The target is a cyclin-dependent kinases regulatory subunit from Alveolata.

Target sequence: MVHYPDEPVYSDKYEDDCFEYRHVLLTKLMTQEVKSLLQKRPKELLYESDWRNLGVQQSRGWQHYLLHKPEPHVLLFRRPLGTDPQTGKPPKHWKPPSDGRASVPVTAER

Starting nanobody, numbered sequentially along the chain: QVQLQESGGGLVQPGGSLRLSCAASGDISSILAVGWYRQSPGKQRELVATIMFFGGTKHVYSVKGRFTISRENAKNAWYLQMNSLKPEDTGVYYCHALLFSAAKSWGQGTQVTVSS

The two are predicted to dock like this:
């Protein structure tokens, strides 16, 4: 059963060996807007401009990487571990993982 | 809600192996990540390893190459395979779940003792 918050809820950050992660729980109205935006998108992912216009507020470099359909009100974000939060640039030595976790949309825009 | 139960701890000699198990019950589909934490006497609880629902893992530097976190979907269970154990690995090991709701759940812990 989906339980919508009255205002967006931001998780603490968590990480694996390649990315840091955060997810954001959306209000019911924001969730409806996301569903409308994603209708007919092949990858069903938001661009940075989409989630910023929606009202999600966070530092630079975050990328929406997965629509988890059982939890449609949850936006799942990641960025390369060690990303500069002011510029959004990953560390120079960062390498994408070889196990397919780097499957993200080829397009991003503001 | 999610309930976690650890098992598989015990007494082992240095260089030995143990496999810890974490069984989950309740709303399993709500689990985003599972981690193993340990607490040595006189120290704060520390992360050992994490596995994400899509399979991404992290192992802290002190256990890389020796410990491996894994998941068995059919049994709703997570494991920590612990090889080449050292006395420094002694402690209570806790299973931890991070949920999509941002809620967290802990098991009660299982004791691991590495001693001659």
């Amino acid at each position: 059963m989906v339980h919508y918050p009255d205002e967006p809820v931001y998780s603490d950050k968590y990480e694996d060996d390649c990315f840091e992660y955060r997810h954001v729980l959306l209000t019911k109205l924001m969730t409806q807007e996301v569903k409308s935006l994603l209708q007919k998108r092949p990858k069903e992912l938001l661009y940075e401009s989409d989630w910023r216009n929606l009202g999600v507020q966070q530092s630079r470099g975050w990328q929406h990487y997965l629509l988890h359909k059982p939890e449609p009100h949850v936006l799942l974000f990641r960025r390369p571990l060690g990303t500069d939060p002011q510029t959004g640039k990953p560390p120079k030595h960062w390498k994408p993982p070889s196990d397919g976790r780097a499957s993200v949309p080829v397009t991003a825009e503001r | 809600q999610v309930q976690l139960q650890e098992s598989g701890g015990g007494l082992v000699q240095p260089g030995g192996s143990l496999r810890l198990s974490c069984a989950a019950s309740g709303d399993i589909s709500s689990i985003l990540a599972v981690g193993w934490y340990r607490q040595s006497p006189g120290k704060q609880r520390e992360l050992v390893a994490t596995i994400m629902f899509f399979g991404g893992t992290k192992h802290v530097y002190s256990v890389k190459g020796r410990f491996t976190i894994s998941r068995e979907n059919a049994k709703n269970a997570w494991y920590l395979q612990m090889n080449s154990l050292k006395p420094e690995d002694t402690g209570v090991y806790y299973c931890h779940a991070l949920l999509f709701s941002a809620a967290k759940s802990w098991g009660q812990g299982t004791q691991v003792t590495v001693s001659s």

All structures and binding effects described here are computed predictions, not experimental measurements.

## Candidate 1: L98E

Replacing the binder's L98 with glutamate is predicted to be harmful. In the starting design, this CDR3 leucine rests against the target's Y14, whereas the variant cannot be placed confidently on the target. A charged carboxylate is probably a poor partner for that aromatic ring.

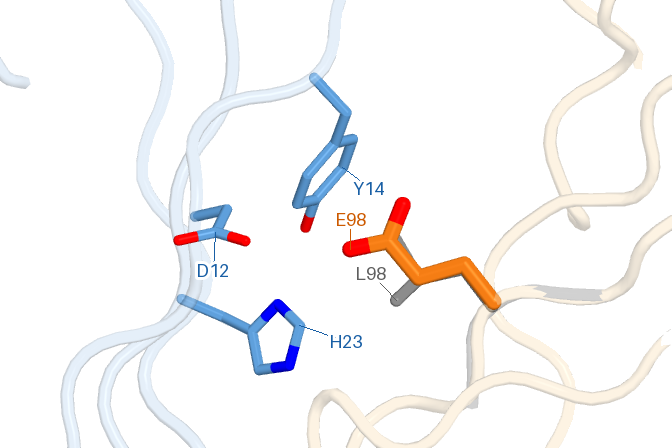
L98E overlaid on the earlier pose, with the old side chain gray, the new one orange, and target D12, Y14 and H23 blue. These views use one predicted model apiece and draw its polar contacts as dashes; the text counts only contacts that most of the models share.

## Candidate 2: L98P

With L98P, the design ranks worse and has no reliable pose. Proline is nonpolar, but it may be too short to reach the target's Y14, and its ring restricts the backbone. Leucine stays.

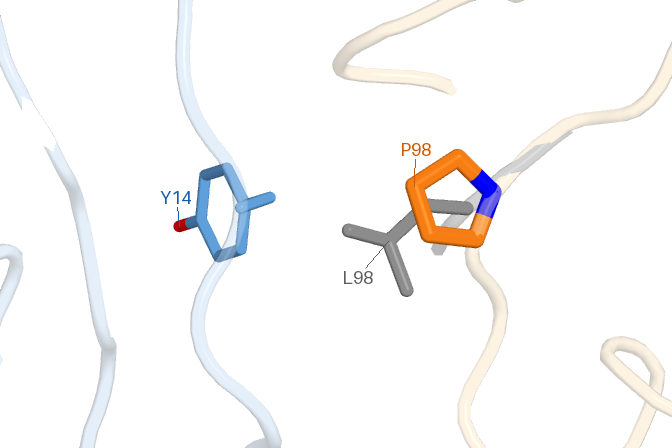
L98P overlaid on the earlier pose beside target Y14.

## Candidate 3: L32G

The L32G candidate is expected to be a much weaker binder. L32, in CDR1, lies against the target's Y14 and H23. Glycine has no side chain to cover those rings, which may explain why no dependable pose emerges.

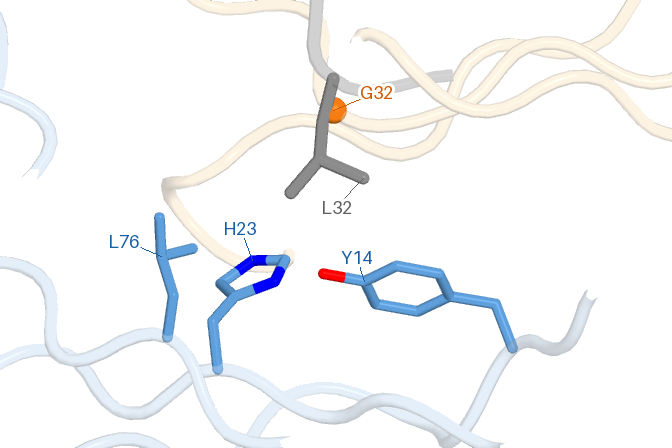
L32G with target Y14, H23 and L76.

## Candidate 4: L32R

Arginine at the same position, L32R, ranks far worse, again with an uncertain pose. It puts a long, charged side chain where leucine met the target's Y14 and H23. Taken with glycine, this suggests that the site needs nonpolar bulk of a suitable shape.

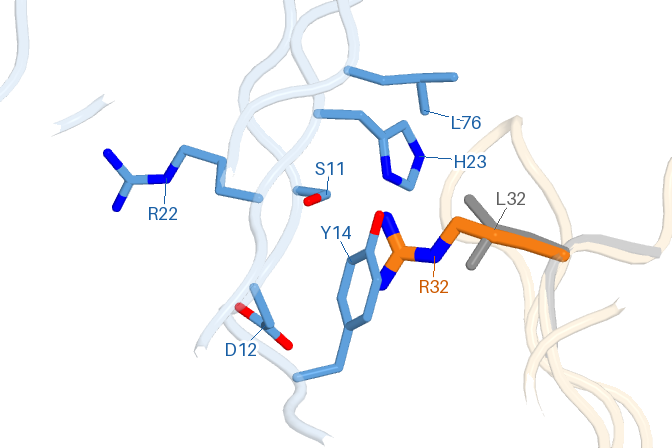
L32R overlaid on the earlier pose near target Y14, H23 and L76.

## Candidate 5: T57L

T57L is predicted to be harmful. The backbone of T57, in CDR2, hydrogen-bonds to the backbone of the target's D17. Leucine could in principle keep that bond, yet the variant has no convincing pose. Its larger side chain may crowd the close approach of the two chains.

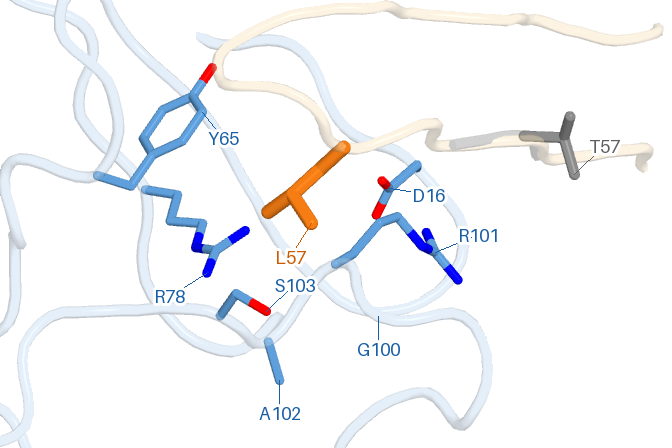
T57L overlaid on the earlier pose near target D16, Y65, R78 and R101.

## Candidate 6: F100S

The replacement F100S ranks better. In CDR3, F100 makes a backbone hydrogen bond to the target's H23 and lays its ring against H68, E71 and L76. Serine keeps the backbone bond and adds a hydrogen bond to E71, whose carboxylate plausibly suits a hydroxyl better than a ring.

The binder's F54 also leaves target Y21 for L66, H68 and L76, taking over part of the vacated surface. Meanwhile, binder L32 loses target Y14, and binder F53 loses target L66. The gain may reflect this repacking as much as the new bond. F100S enters the working design.

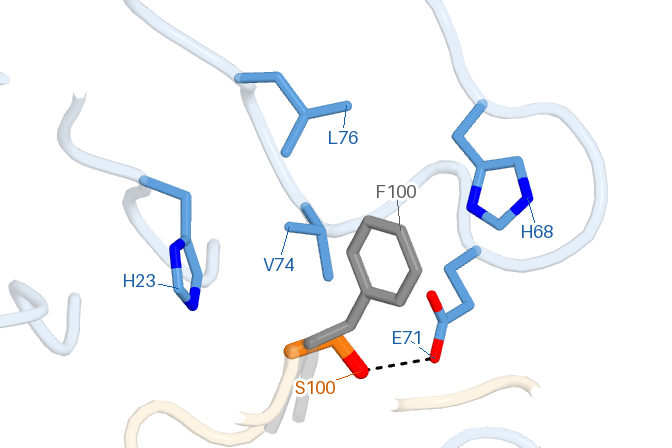
F100S with target H23, H68, E71, V74 and L76.

## Candidate 7: G55N

G55N is expected to make a much weaker binder. G55, in CDR2, only grazes the target's D16, Y21 and R101, so lost contacts hardly explain the variant's uncertain pose. The loop may need glycine's backbone freedom, or lack room for a side chain.

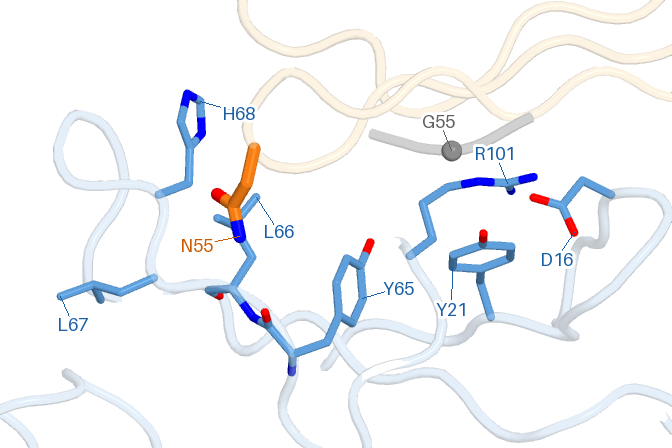
G55N overlaid on the earlier pose near target D16, Y21, Y65 and R101.

## Candidate 8: K104R

The K104R candidate ranks far worse. K104, in CDR3, lies against the target's D12 and forms a salt bridge with it. Arginine keeps the charge but finds no stable partner, and the binder shifts.

New contacts form, including binder L32 with target V74 and binder T50 with target Y14. However, the binder's G56, T57 and K58 lose their respective contacts with target D16, D17 and E15. Positive charge alone appears insufficient at position 104.

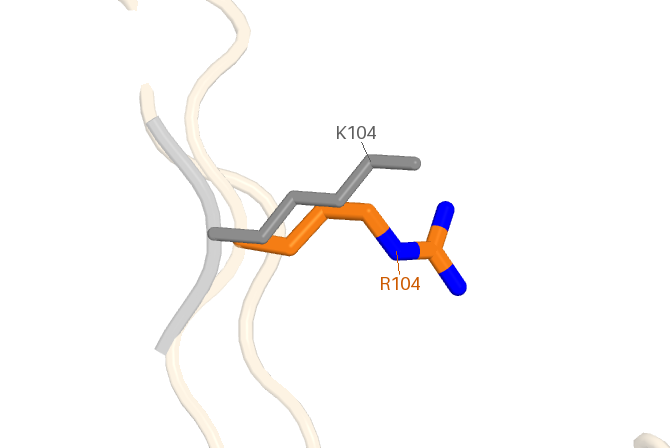
K104R, with the old binder overlaid on the new pose and no target residue close enough to draw.

## Candidate 9: L32S

L32S is predicted to be very harmful. In the working design, L32 nestles against the target's H23 and L76; with serine, no trustworthy pose is found. A small polar group presumably cannot replace that packing, consistent with the glycine and arginine results.

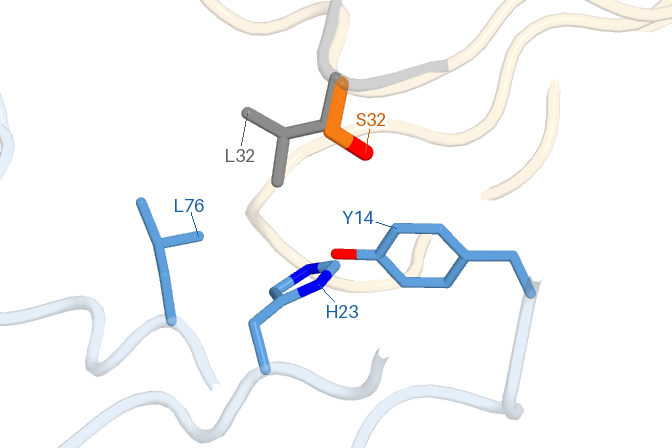
L32S overlaid on the earlier pose near target Y14, H23 and L76.

## Candidate 10: K104Y

With K104Y, the design is expected to be a far weaker binder. The salt bridge to the target's D12 disappears, the pose moves, and tyrosine merely brushes target H68. Together with arginine, this suggests that lysine's charge and shape both help position the binder.

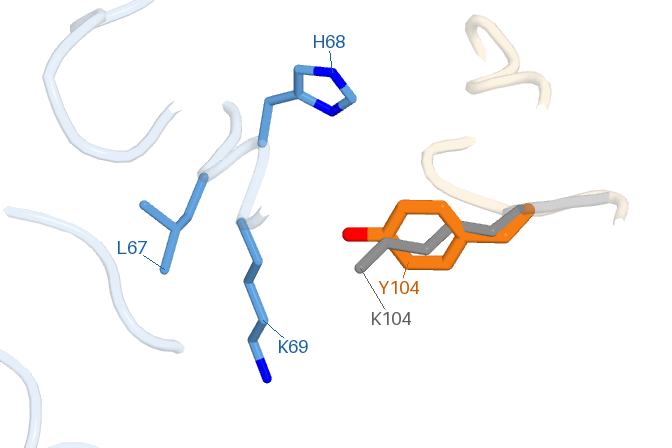
K104Y, with the old binder overlaid on the new pose near target L67, H68 and K69.

## Candidate 11: T57A

T57A is predicted to be helpful. Alanine preserves the backbone hydrogen bond to the target's D17, so threonine's hydroxyl seems dispensable. Since leucine ranked worse, a small side chain probably fits best.

Elsewhere, binder S29 gains a backbone hydrogen bond to target H68, and binder S100 meets target V74. Less favorably, binder D27 approaches the like-charged target E71, and binder L98 loses contact with target H23. These mixed changes leave the cause of the gain unclear. The working design now carries F100S and T57A.

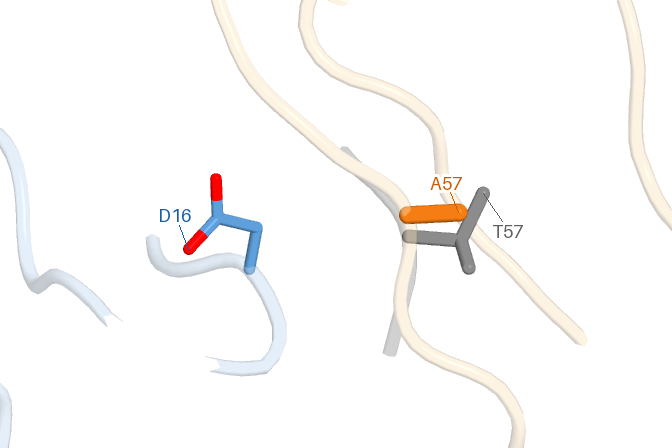
T57A beside target D16.

## Candidate 12: F54L

Leucine in place of F54 ranks much worse. This CDR2 phenylalanine spans the target's L66, H68, L76 and A108, while leucine packs only against Y65. Binder L98 regains target H23, but the backbone hydrogen bonds from binder S29 and G56 to target H68 and D16 are lost. The broad ring seems to fill this patch in a way leucine cannot.

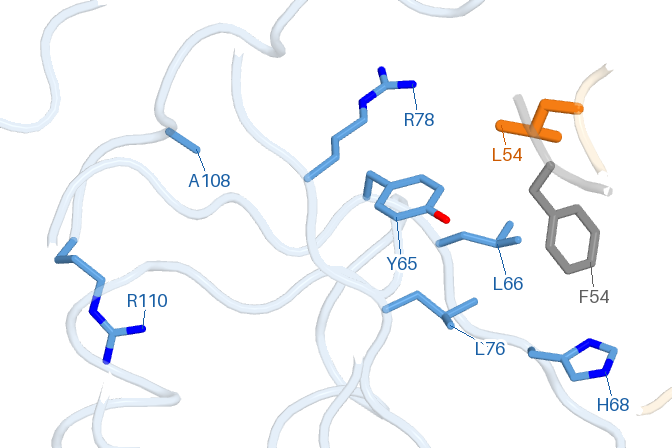
F54L with target Y65, L66, H68, L76 and A108.

## Candidate 13: F54P

F54P is also predicted to be very harmful, leaving no credible pose. Proline offers little surface to cover the target's L66, H68, L76 and A108, and it may distort the CDR2 turn. The working design keeps phenylalanine.

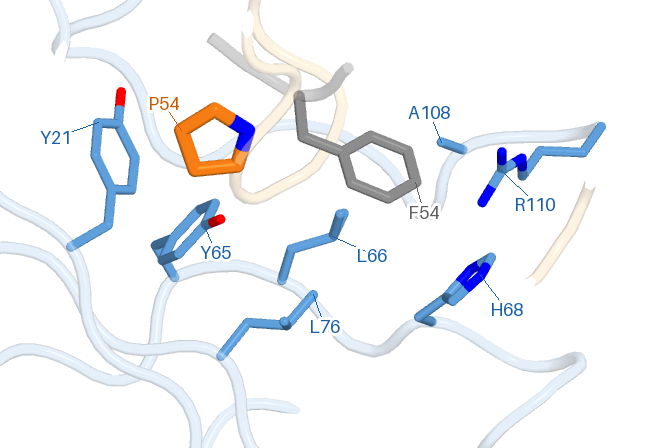
F54P overlaid on the earlier pose near target L66, H68, L76 and A108.

## Candidate 14: G55D

The G55D candidate ranks far worse, and its placement is unresolved. Aspartate adds negative charge where glycine skims the target's D16, Y21 and R101. Because neutral asparagine fared similarly, the loss of glycine is a likelier cause than charge alone.

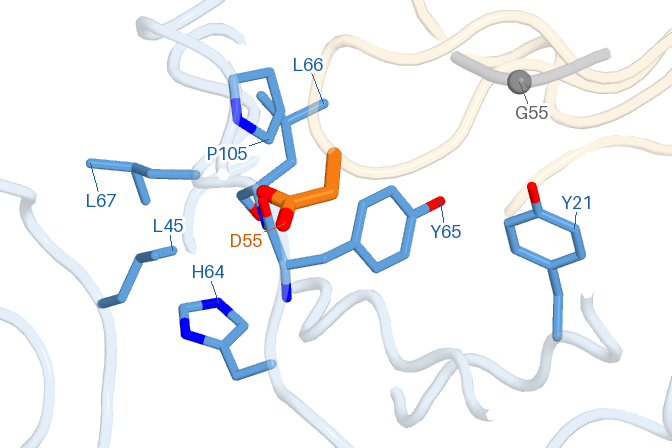
G55D overlaid on the earlier pose near target Y21, Y65 and L66.

## Candidate 15: S100R

S100R is expected to give a much weaker binder. S100 hydrogen-bonds to the target's H23 and E71 and touches V74. Arginine could in principle pair with E71, but no confident pose results. Its length and charge may be hard to accommodate in a site that accepted neutral phenylalanine and preferred serine.

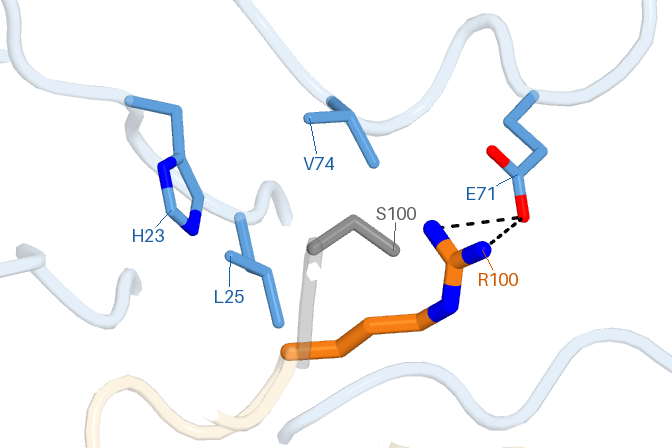
S100R with target H23, L25, E71 and V74.

## Candidate 16: L98M

Methionine at position 98, L98M, ranks better. Where leucine packs against only the target's Y14, methionine reaches both Y14 and H23. Unlike glutamate or proline, it combines flexible reach with nonpolar character, which probably suits these rings.

Binder A33 also meets target Y14, binder T50 hydrogen-bonds to the backbone of target E15, and binder K104 packs against target D12. Binder D27 is no longer close to the like-charged target E71, although binder S29 loses its bond to target H68. L98M joins the working design.

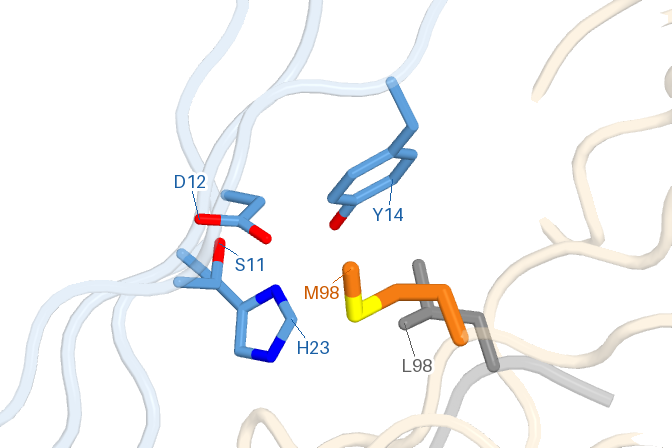
L98M with target S11, D12, Y14 and H23.

## Candidate 17: T50W

T50W is predicted to be harmful. Tryptophan trades this CDR2 threonine's hydrogen bond to the backbone of target E15 for packing against Y14. The binder's A33 and M52 also lose their contacts with target Y14 and E15, respectively. The bulky ring seems to displace more than it contributes, so threonine stays.

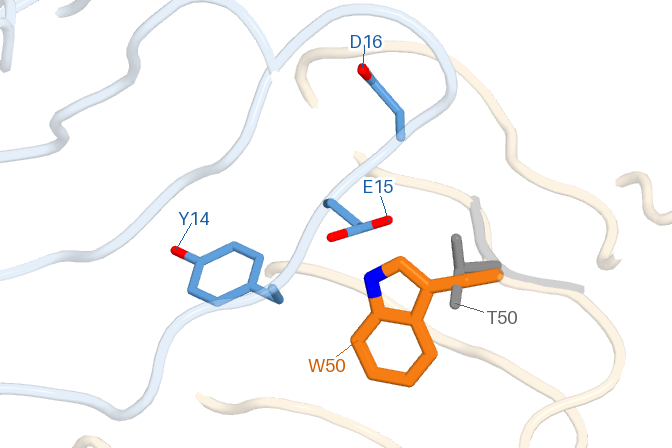
T50W with target Y14, E15 and D16.

## What the target wants

The best design carries T57A, L98M and F100S. It ranks far better than the start and has a confidently predicted interface.

Final sequence: QVQLQESGGGLVQPGGSLRLSCAASGDISSILAVGWYRQSPGKQRELVATIMFFGGAKHVYSVKGRFTISRENAKNAWYLQMNSLKPEDTGVYYCHAMLSSAAKSWGQGTQVTVSS

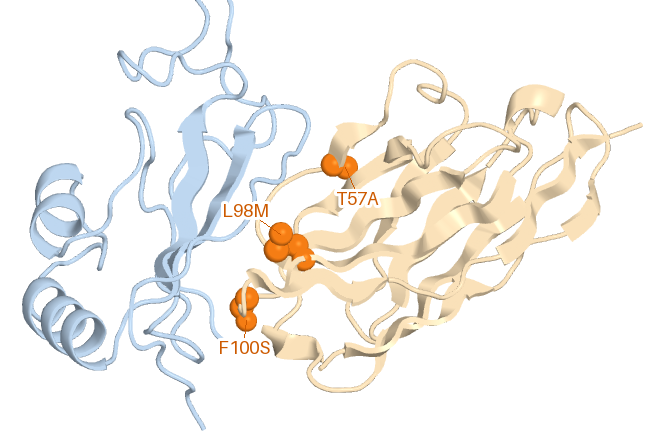
The final complex, with the target pale blue, the binder pale orange and the changed side chains as orange spheres.

The predictions favor well-fitted nonpolar side chains across the target's Y14, H23 and L76, with leucine at binder position 32 and methionine at 98. They favor phenylalanine at 54, covering target L66, H68, L76 and A108.

Along the target's acidic loop, they favor threonine at binder position 50 for the E15 backbone, glycine at 55, and a small residue at 57, whose backbone pairs with D17. Lysine at 104 suits target D12, while serine at 100 suits target H23 and E71.

Other modelled contacts come from binder positions that were never varied. M52 packs against target Y14, E15, D16 and Y21, K58 forms a salt bridge with target E15, and the CDR1 backbone hydrogen-bonds to target R110.

The predictions disfavor charged or very small residues at binder position 32, glutamate or proline at 98, and loss of the aromatic ring at 54. They also argue against added bulk at 50, 55 or 57, and against arginine at 100 or 104, even with an acidic target residue nearby.